Residue replacements in a nanobody directed at ClpS

The target is the ATP-dependent Clp protease adapter protein ClpS from Pseudomonadota.

Target sequence: MAKTLSRPLLQQQNANRVGPTRKPGLDLLEKDEVKAKRPSMWNIVFYNDDYTSMDFVVFALIGVFHRSTEDALALTLAVHTQGKGIAGTYPFEIAEQKQCEVLLMAKIEEHPLRVEIERV

Starting nanobody, numbered sequentially along the chain: EVQLVESGGGLVQPGGSLRLSCTTSTSILRMPSLGWYRQAPGKQRELVASIDLGGDTDYADSMKGRFTISRDNARNTVFLEMNNLTTEDTAVYYCNAEGFLSLSRTRDYWGQGTQVTVSS

Co-folded model of the target and the binder:
């Protein structure tokens, strides 16, 4: 099941209030979080091997990474010809989730597909 | 099993043109490489042209400028347009497809061949 990312409904503290003093709140927390750390981006990399089927790789690229059929075929060809290919690029938590999802799918189908994540 | 059916061969005068067609029994989107080879009597089979899944082409040096390979993914067909034919082009022309068995492994499939004869 696809997870809804990132946009939980915020509990607004009466944000439309008018007054001379602004209370610290969501704006302050958001600014502090941004100042503290930038989100890092991570590549999810598929590696070539002798046993994984092309159909499985195409299926995973469409289903988990939402690639078009044409893009999935091109990426599969790149894995074949170049030894590896980038399935997608995401923040760390999402990249790790998608890596685990593909590895579980591969295990169920008994494919030895190697899937790694690497910081951009 | 993948089957390849060539057509379009025949007798043509020097300076003439022919278009060869090769239709596959399965999707050419599953084939990293498609090509045409030829074999004249007493000679080894030689590459004429190849085209990969991404559309990149390769031609034997003696064919450049005269021959054009192309593909029609919707019809599972690869073509060879041959122009300015000479008697040295007389040969049996074979369609070749390299099909995926896995990400890294492929198998070659060959058609039965179509005769091209260039003669006055």
């Amino acid at each position: 099941m696809a997870k809804t990312l990132s946009r939980p409904l915020l509990q607004q503290q009466n944000a439309n209030r008018v007054g001379p003093t602004r209370k610290p709140g969501l704006d302050l927390l958001e600014k502090d979080e941004v100042k503290a750390k930038r989100p890092s981006m991570w590549n999810i990399v598929f590696y070539n091997d002798d046993y994984t089927s092309m159909d499985f790789v195409v299926f995973a690229l469409i289903g988990v990474f939402h690639r078009s059929t044409e893009d999935a075929l091109a990426l599969t060809l790149a894995v074949h010809t170049q030894g590896k290919g980038i399935a997608g690029t995401y923040p760390f938590e999402i990249a790790e989730q998608k890596q685990c999802e593909v590895l579980l799918m591969a295990k169920i189908e008994e494919h030895p597909l190697r899937v790694e994540i690497e910081r951009v | 099993e993948v089957q390849l059916v060539e057509s379009g061969g025949g007798l043509v005068q020097p300076g003439g043109s022919l278009r060869l067609s090769c239709t596959t029994s399965t999707s050419i989107l599953r084939m990293p490489s498609l090509g045409w080879y030829r074999q004249a009597p007493g000679k080894q089979r030689e590459l004429v042209a190849s085209i990969d899944l991404g559309g990149d082409t390769d031609y034997a040096d003696s064919m450049k400028g005269r021959f054009t390979i192309s593909r029609d993914n919707a019809r599972n067909t690869v073509f060879l347009e041959m122009n300015n034919l000479t008697t040295e082009d007389t040969a049996v022309y074979y369609c070749n497809a390299e099909g995926f068995l896995s990400l890294s492994r492929t198998r070659d499939y060959w058609g039965q061949g179509t005769q091209v004869t260039v003669s006055s």

All structures and binding effects here are computed, and only experiments could confirm them.

1. Carrying L103P, the nanobody is predicted to be a far weaker binder than the baseline, here the starting design. In CDR3, L103 packs against target N48, T52, V57 and V79, and its backbone hydrogen-bonds to target H80 and the target T52 backbone. The variant has no reliable bound model. Proline lacks both leucine's reach and a backbone NH, so it may disturb packing and hydrogen bonding together.

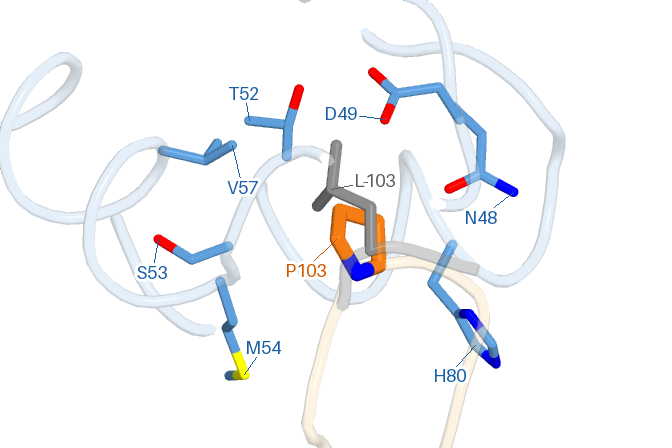
L103P near target N48, T52, V57 and H80, with the old side chain in gray, the new one in orange and target residues in blue. Here and below, any dashes link polar atoms that lie close in one sampled model; the text counts only contacts that most of the models share.

2. L103P+T106S: a much worse binder in the prediction. The proline is joined by a replacement at CDR3 T106, which only grazes target H80 in the baseline. The variant cannot be placed with confidence. L103P alone is enough to do this, so the effect of T106S is unknown.

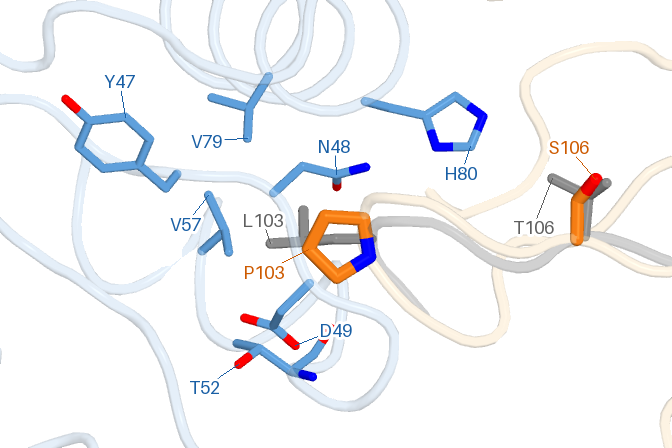
L103P+T106S with target N48, T52, V57, V79 and H80.

3. According to the prediction, R30K+S104H makes the binder far worse at holding the target. In the baseline, CDR1 R30 forms a salt bridge with target D55, and CDR3 S104 hydrogen-bonds to target loop residues N48, D49 and D50. No dependable complex emerges for the variant. Lysine keeps the charge with less reach, while histidine may crowd the loop, and either could be responsible.

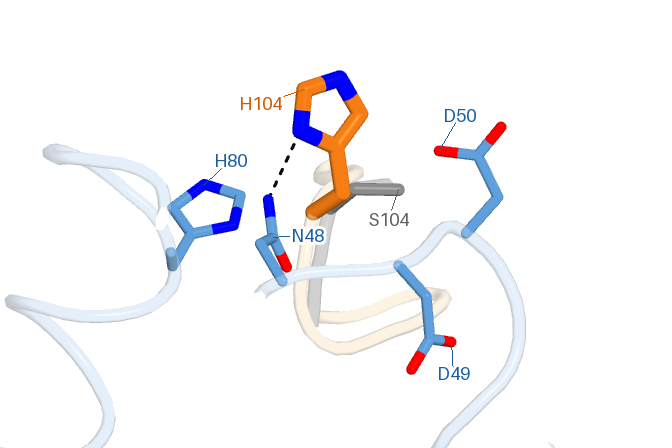
S104H beside target N48, D49, D50 and H80.

4. Carrying S102A, the nanobody is expected to bind about as well as the baseline. CDR3 S102 hydrogen-bonds to the backbone of target D50 and rests against target Y51. Alanine keeps only the packing, which suggests that the hydroxyl adds little. The baseline retains serine.

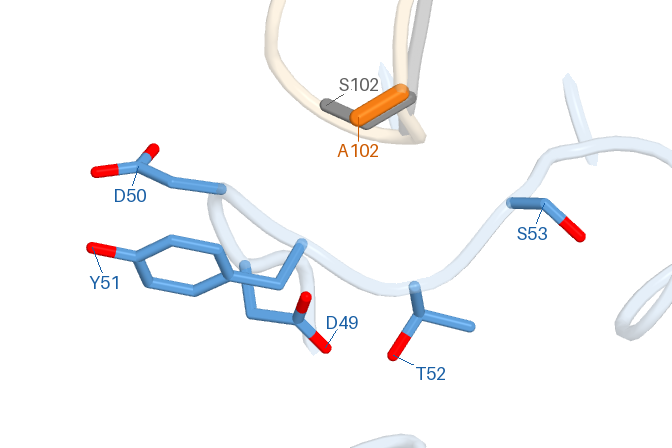
S102A beside target D50, Y51 and T52.

5. L103G: a far worse predicted binder. Glycine removes the side chain that sits among target N48, T52, V57 and V79, and the binding mode becomes uncertain. Unlike proline, glycine keeps its backbone NH, so the loss points to the value of leucine's packing, although added flexibility may contribute.

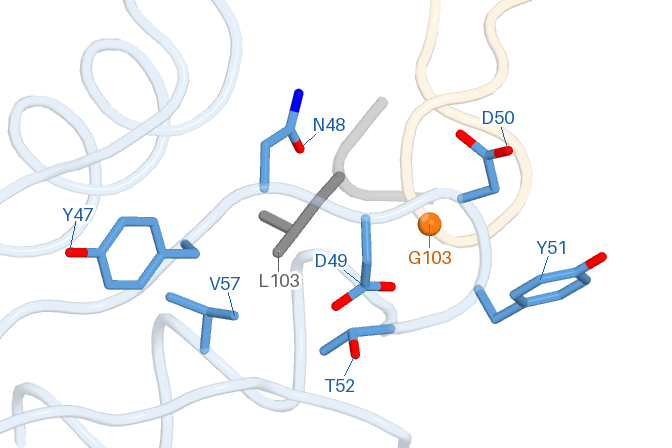
L103G laid onto the baseline pose, with target N48, T52 and V57.

6. The prediction has R30K+S104N making the binder much worse at holding the target. Without a trustworthy bound model, neither the salt bridge to target D55 nor the bonds to target N48, D49 and D50 can be confirmed. Asparagine can hydrogen-bond but may be too large for the serine site. The accompanying lysine again prevents a firm assignment.

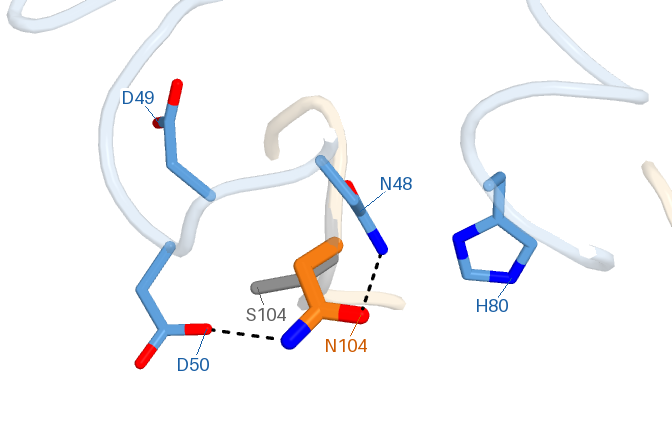
S104N beside target N48, D49, D50 and H80.

7. Carrying G99H, the nanobody is predicted to be a stronger binder than the baseline. Neither residue at this CDR3 position makes a persistent target contact, so the contacts do not explain the gain. One possibility is that replacing a flexible glycine steadies the loop. This variant becomes the baseline.

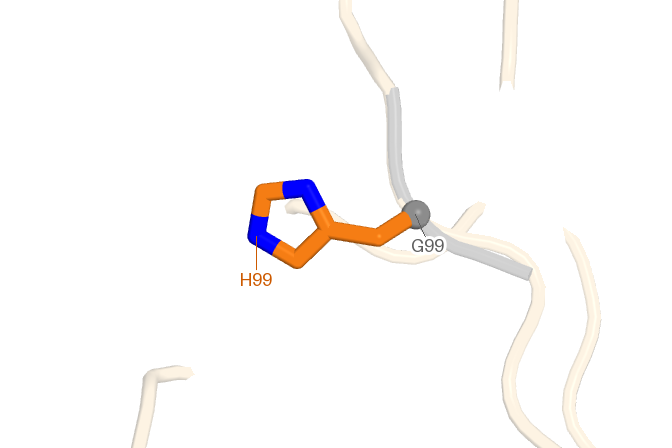
G99H, with no target residue close enough to be drawn.

8. R30S+S104Y: a much worse binder than the new baseline, as computed. Serine at position 30 cannot form the salt bridge with target D55, and tyrosine puts a large ring where S104 fits against the target loop at N48, D49 and D50. Either could explain why the variant finds no well-defined position on the target.

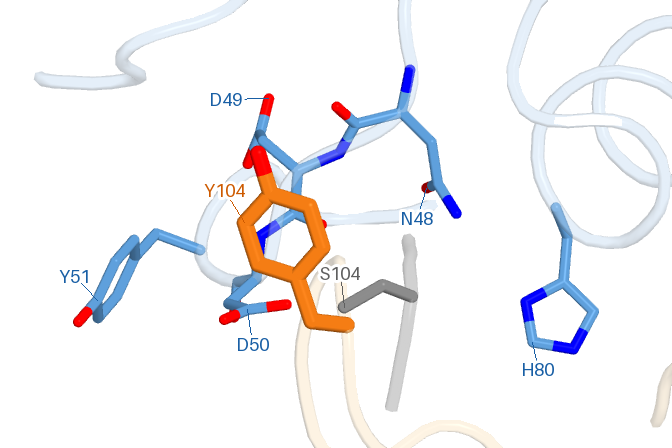
S104Y laid onto the baseline pose, with target N48, D49, D50 and Y51.

9. According to the prediction, F100M+S104Q leaves the binder far less able to hold the target. In the baseline, CDR3 F100 lies against target helix residues M54 and H80, while S104 bonds to the target loop. The variant's contacts cannot be modelled reliably. Loss of the aromatic ring, the greater length of glutamine, or both may be at fault.

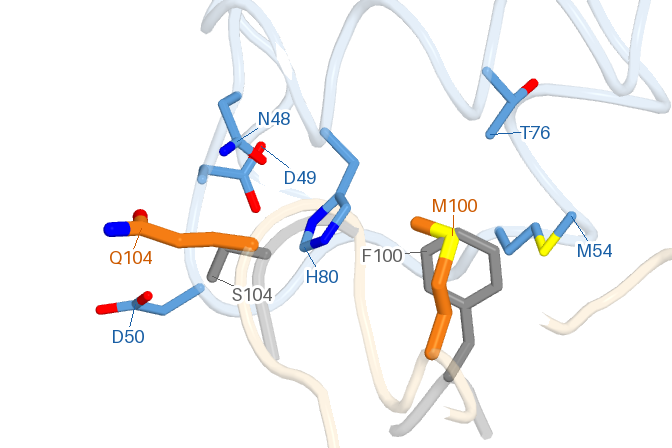
F100M+S104Q with target N48, D49, D50, M54 and H80.

10. Carrying P32L+L103P, the nanobody is expected to bind far more weakly than the baseline. CDR1 P32 touches target H80, which also hydrogen-bonds to the backbone of binder L103. No convincing complex remains after the replacements. L103P probably suffices for the loss, so little is learned about position 32.

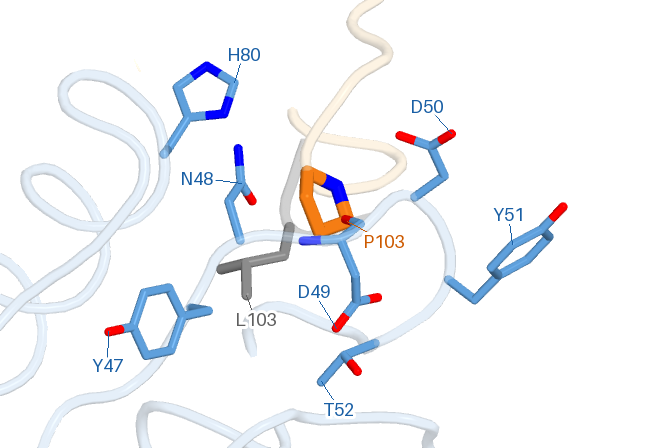
L103P laid onto the baseline pose, with target N48, T52 and H80.

11. L103N: a far worse binder by prediction. Asparagine is close to leucine in size, but brings a polar amide to a site lined partly by target V57 and V79. The variant has no settled binding mode, which suggests that this site needs a hydrophobic side chain as well as a suitable volume.

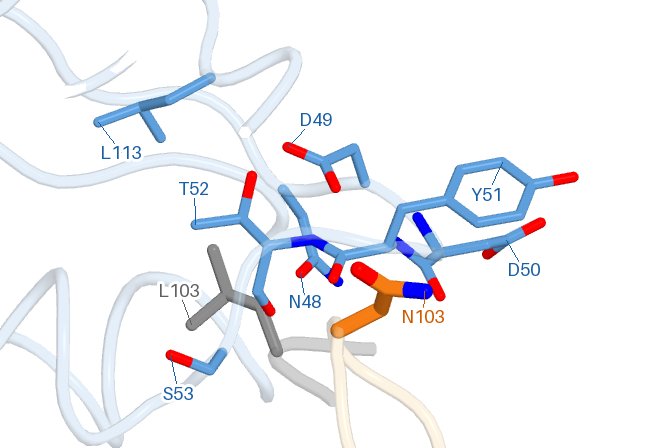
L103N laid onto the baseline pose, with target N48, D49, T52 and L113.

12. In the computation, R30H+L103Y makes the binder much worse at holding the target. Histidine is shorter than arginine and mostly neutral, making it a poor salt-bridge partner for target D55. Tyrosine may be too bulky or polar for leucine's place by target V57 and V79. The bound structure is uncertain, and the two effects cannot be separated.

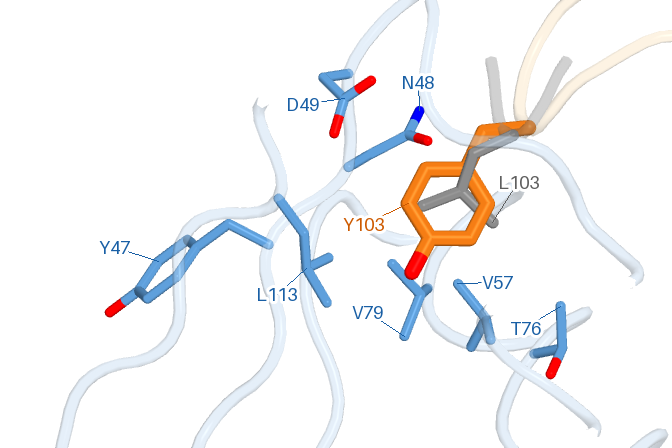
L103Y among target Y47, N48, V57, T76 and V79.

13. Carrying P32V+D108E, the nanobody is predicted to bind more strongly than the baseline. V32 keeps the packing on target H80, and CDR3 position 108 has no lasting target contact with either acidic residue. Elsewhere, binder R30 gains packing against target M54, and binder L53 against target L77. Valine may let CDR1 and its neighbours settle closer to the target helices, but neither replacement is tested alone. Both join G99H in the baseline.

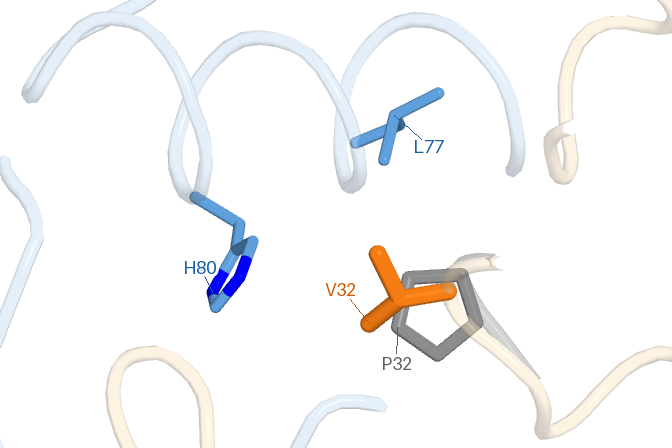
P32V beside target L77 and H80.

14. L53F+R105A: a much worse predicted binder. In the baseline, CDR2 L53 meets target L73 and L77, a hydrophobic patch on a helix, and CDR3 R105 hydrogen-bonds to the backbone of target D50. The variant yields no credible placement. Phenylalanine may fit the patch poorly, while alanine removes a long, positive side chain beside an acidic loop. Either could account for the loss.

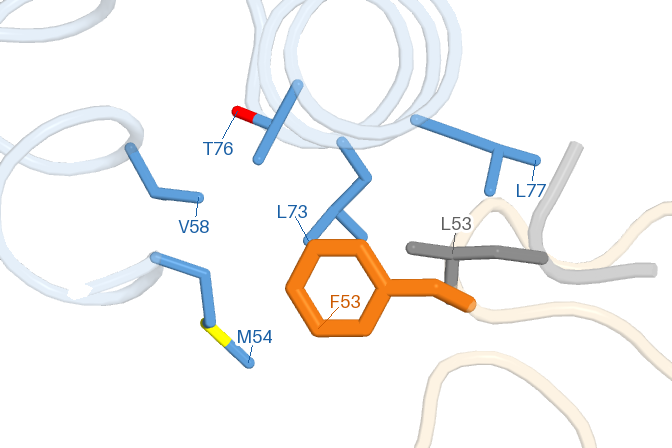
L53F near target M54, L73, T76 and L77.

15. According to the prediction, L53R+G54K makes the binder far worse at holding the target. Before the change, binder L53 packs against target L73 and L77, and its CDR2 neighbour G54 just brushes target L77. Afterwards the interface is too uncertain to describe. Long, charged side chains probably suit this nonpolar surface poorly, though their separate effects are unknown.

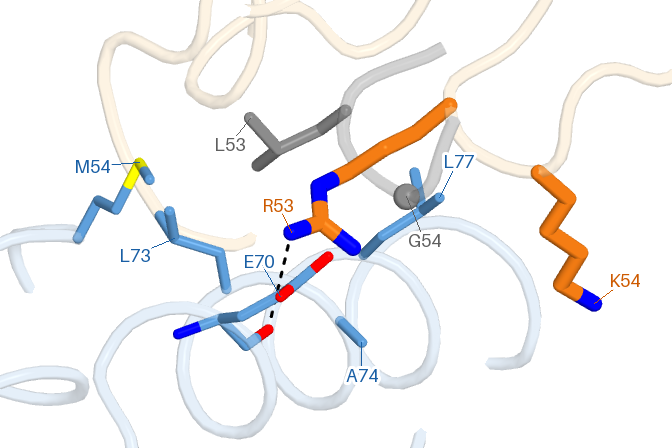
L53R+G54K with target E70, L73, A74 and L77.

16. Carrying I28L+G54A, the nanobody is expected to be a stronger binder than the baseline. Where binder G54 only skims target L77, A54 packs against target A74. CDR1 position 28 makes no stable target contact before or after. A methyl group meeting a small hydrophobic residue is a plausible source of the gain, but an indirect effect of I28L is not excluded. Both replacements enter the baseline.

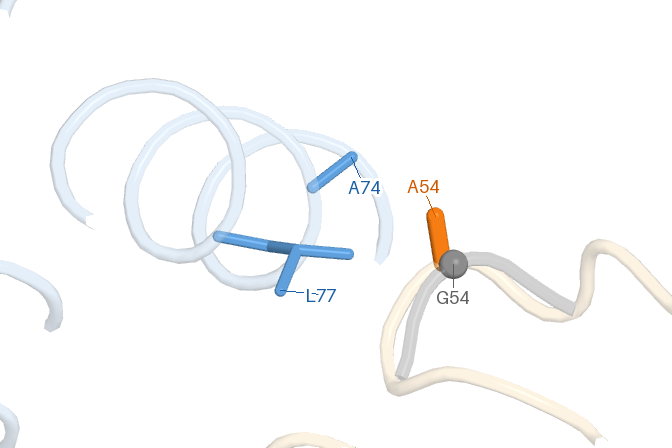
G54A beside target A74 and L77.

17. F100M: a far worse binder, as computed. M100 still touches target M54 and H80, but the surrounding contacts shift. Binder V32 gains packing on target L77 and binder L53 on target M54, while binder L29 loses its packing on target L73 and binder R30 on target M54. The flat, rigid phenyl ring may support the interface in a way that flexible methionine cannot. The baseline retains F100.

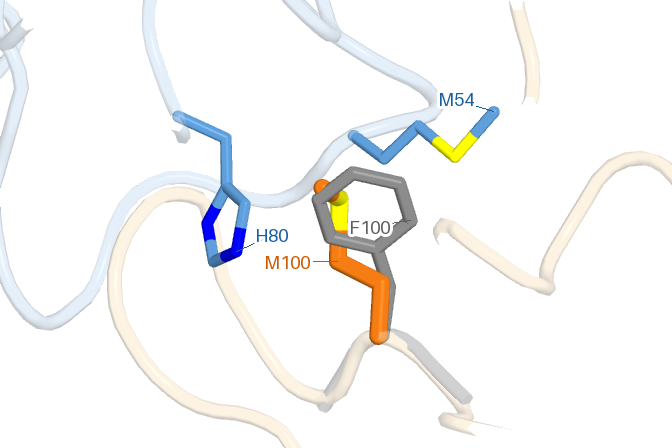
F100M beside target M54 and H80.

The best design is variant 16, which carries I28L+P32V+G54A+G99H+D108E. It is predicted to bind far better than the starting nanobody, and its interface is modelled with confidence.

Final sequence: EVQLVESGGGLVQPGGSLRLSCTTSTSLLRMVSLGWYRQAPGKQRELVASIDLAGDTDYADSMKGRFTISRDNARNTVFLEMNNLTTEDTAVYYCNAEHFLSLSRTREYWGQGTQVTVSS

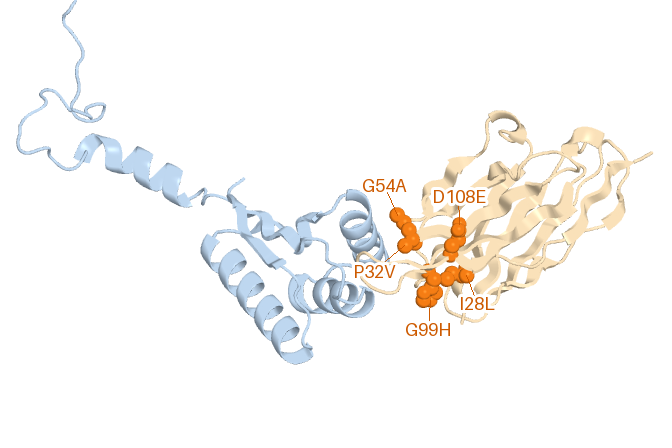
The whole final complex, with the target in pale blue, the binder in pale orange and the side chains that differ from the start as orange spheres.

Against ClpS, the predictions favor a CDR3 anchored by leucine at position 103, with its side chain against target V57 and V79 and its backbone bonded to target T52 and H80. They also favor phenylalanine at position 100, against target M54 and H80. Binder S104 and R105 hydrogen-bond to the acidic target loop, and binder R30 pairs with target D55. These residues appear worth keeping, although none is replaced on its own. Binder position 102 accepts either serine or alanine against target Y51.

Along the target helix bearing L73, A74, L77 and H80, the predictions favor aliphatic side chains, as in binder L29, V32, L53 and A54. The modelled gains come from variants that leave the central contacts intact and alter peripheral or non-contacting positions, with only G99H isolated as a cause. The predictions argue against proline, glycine or asparagine at binder position 103 and methionine at 100. On the less certain evidence of paired replacements, they also disfavor tyrosine at 103, larger side chains at 104, phenylalanine at 53 and positive charges at 53 and 54.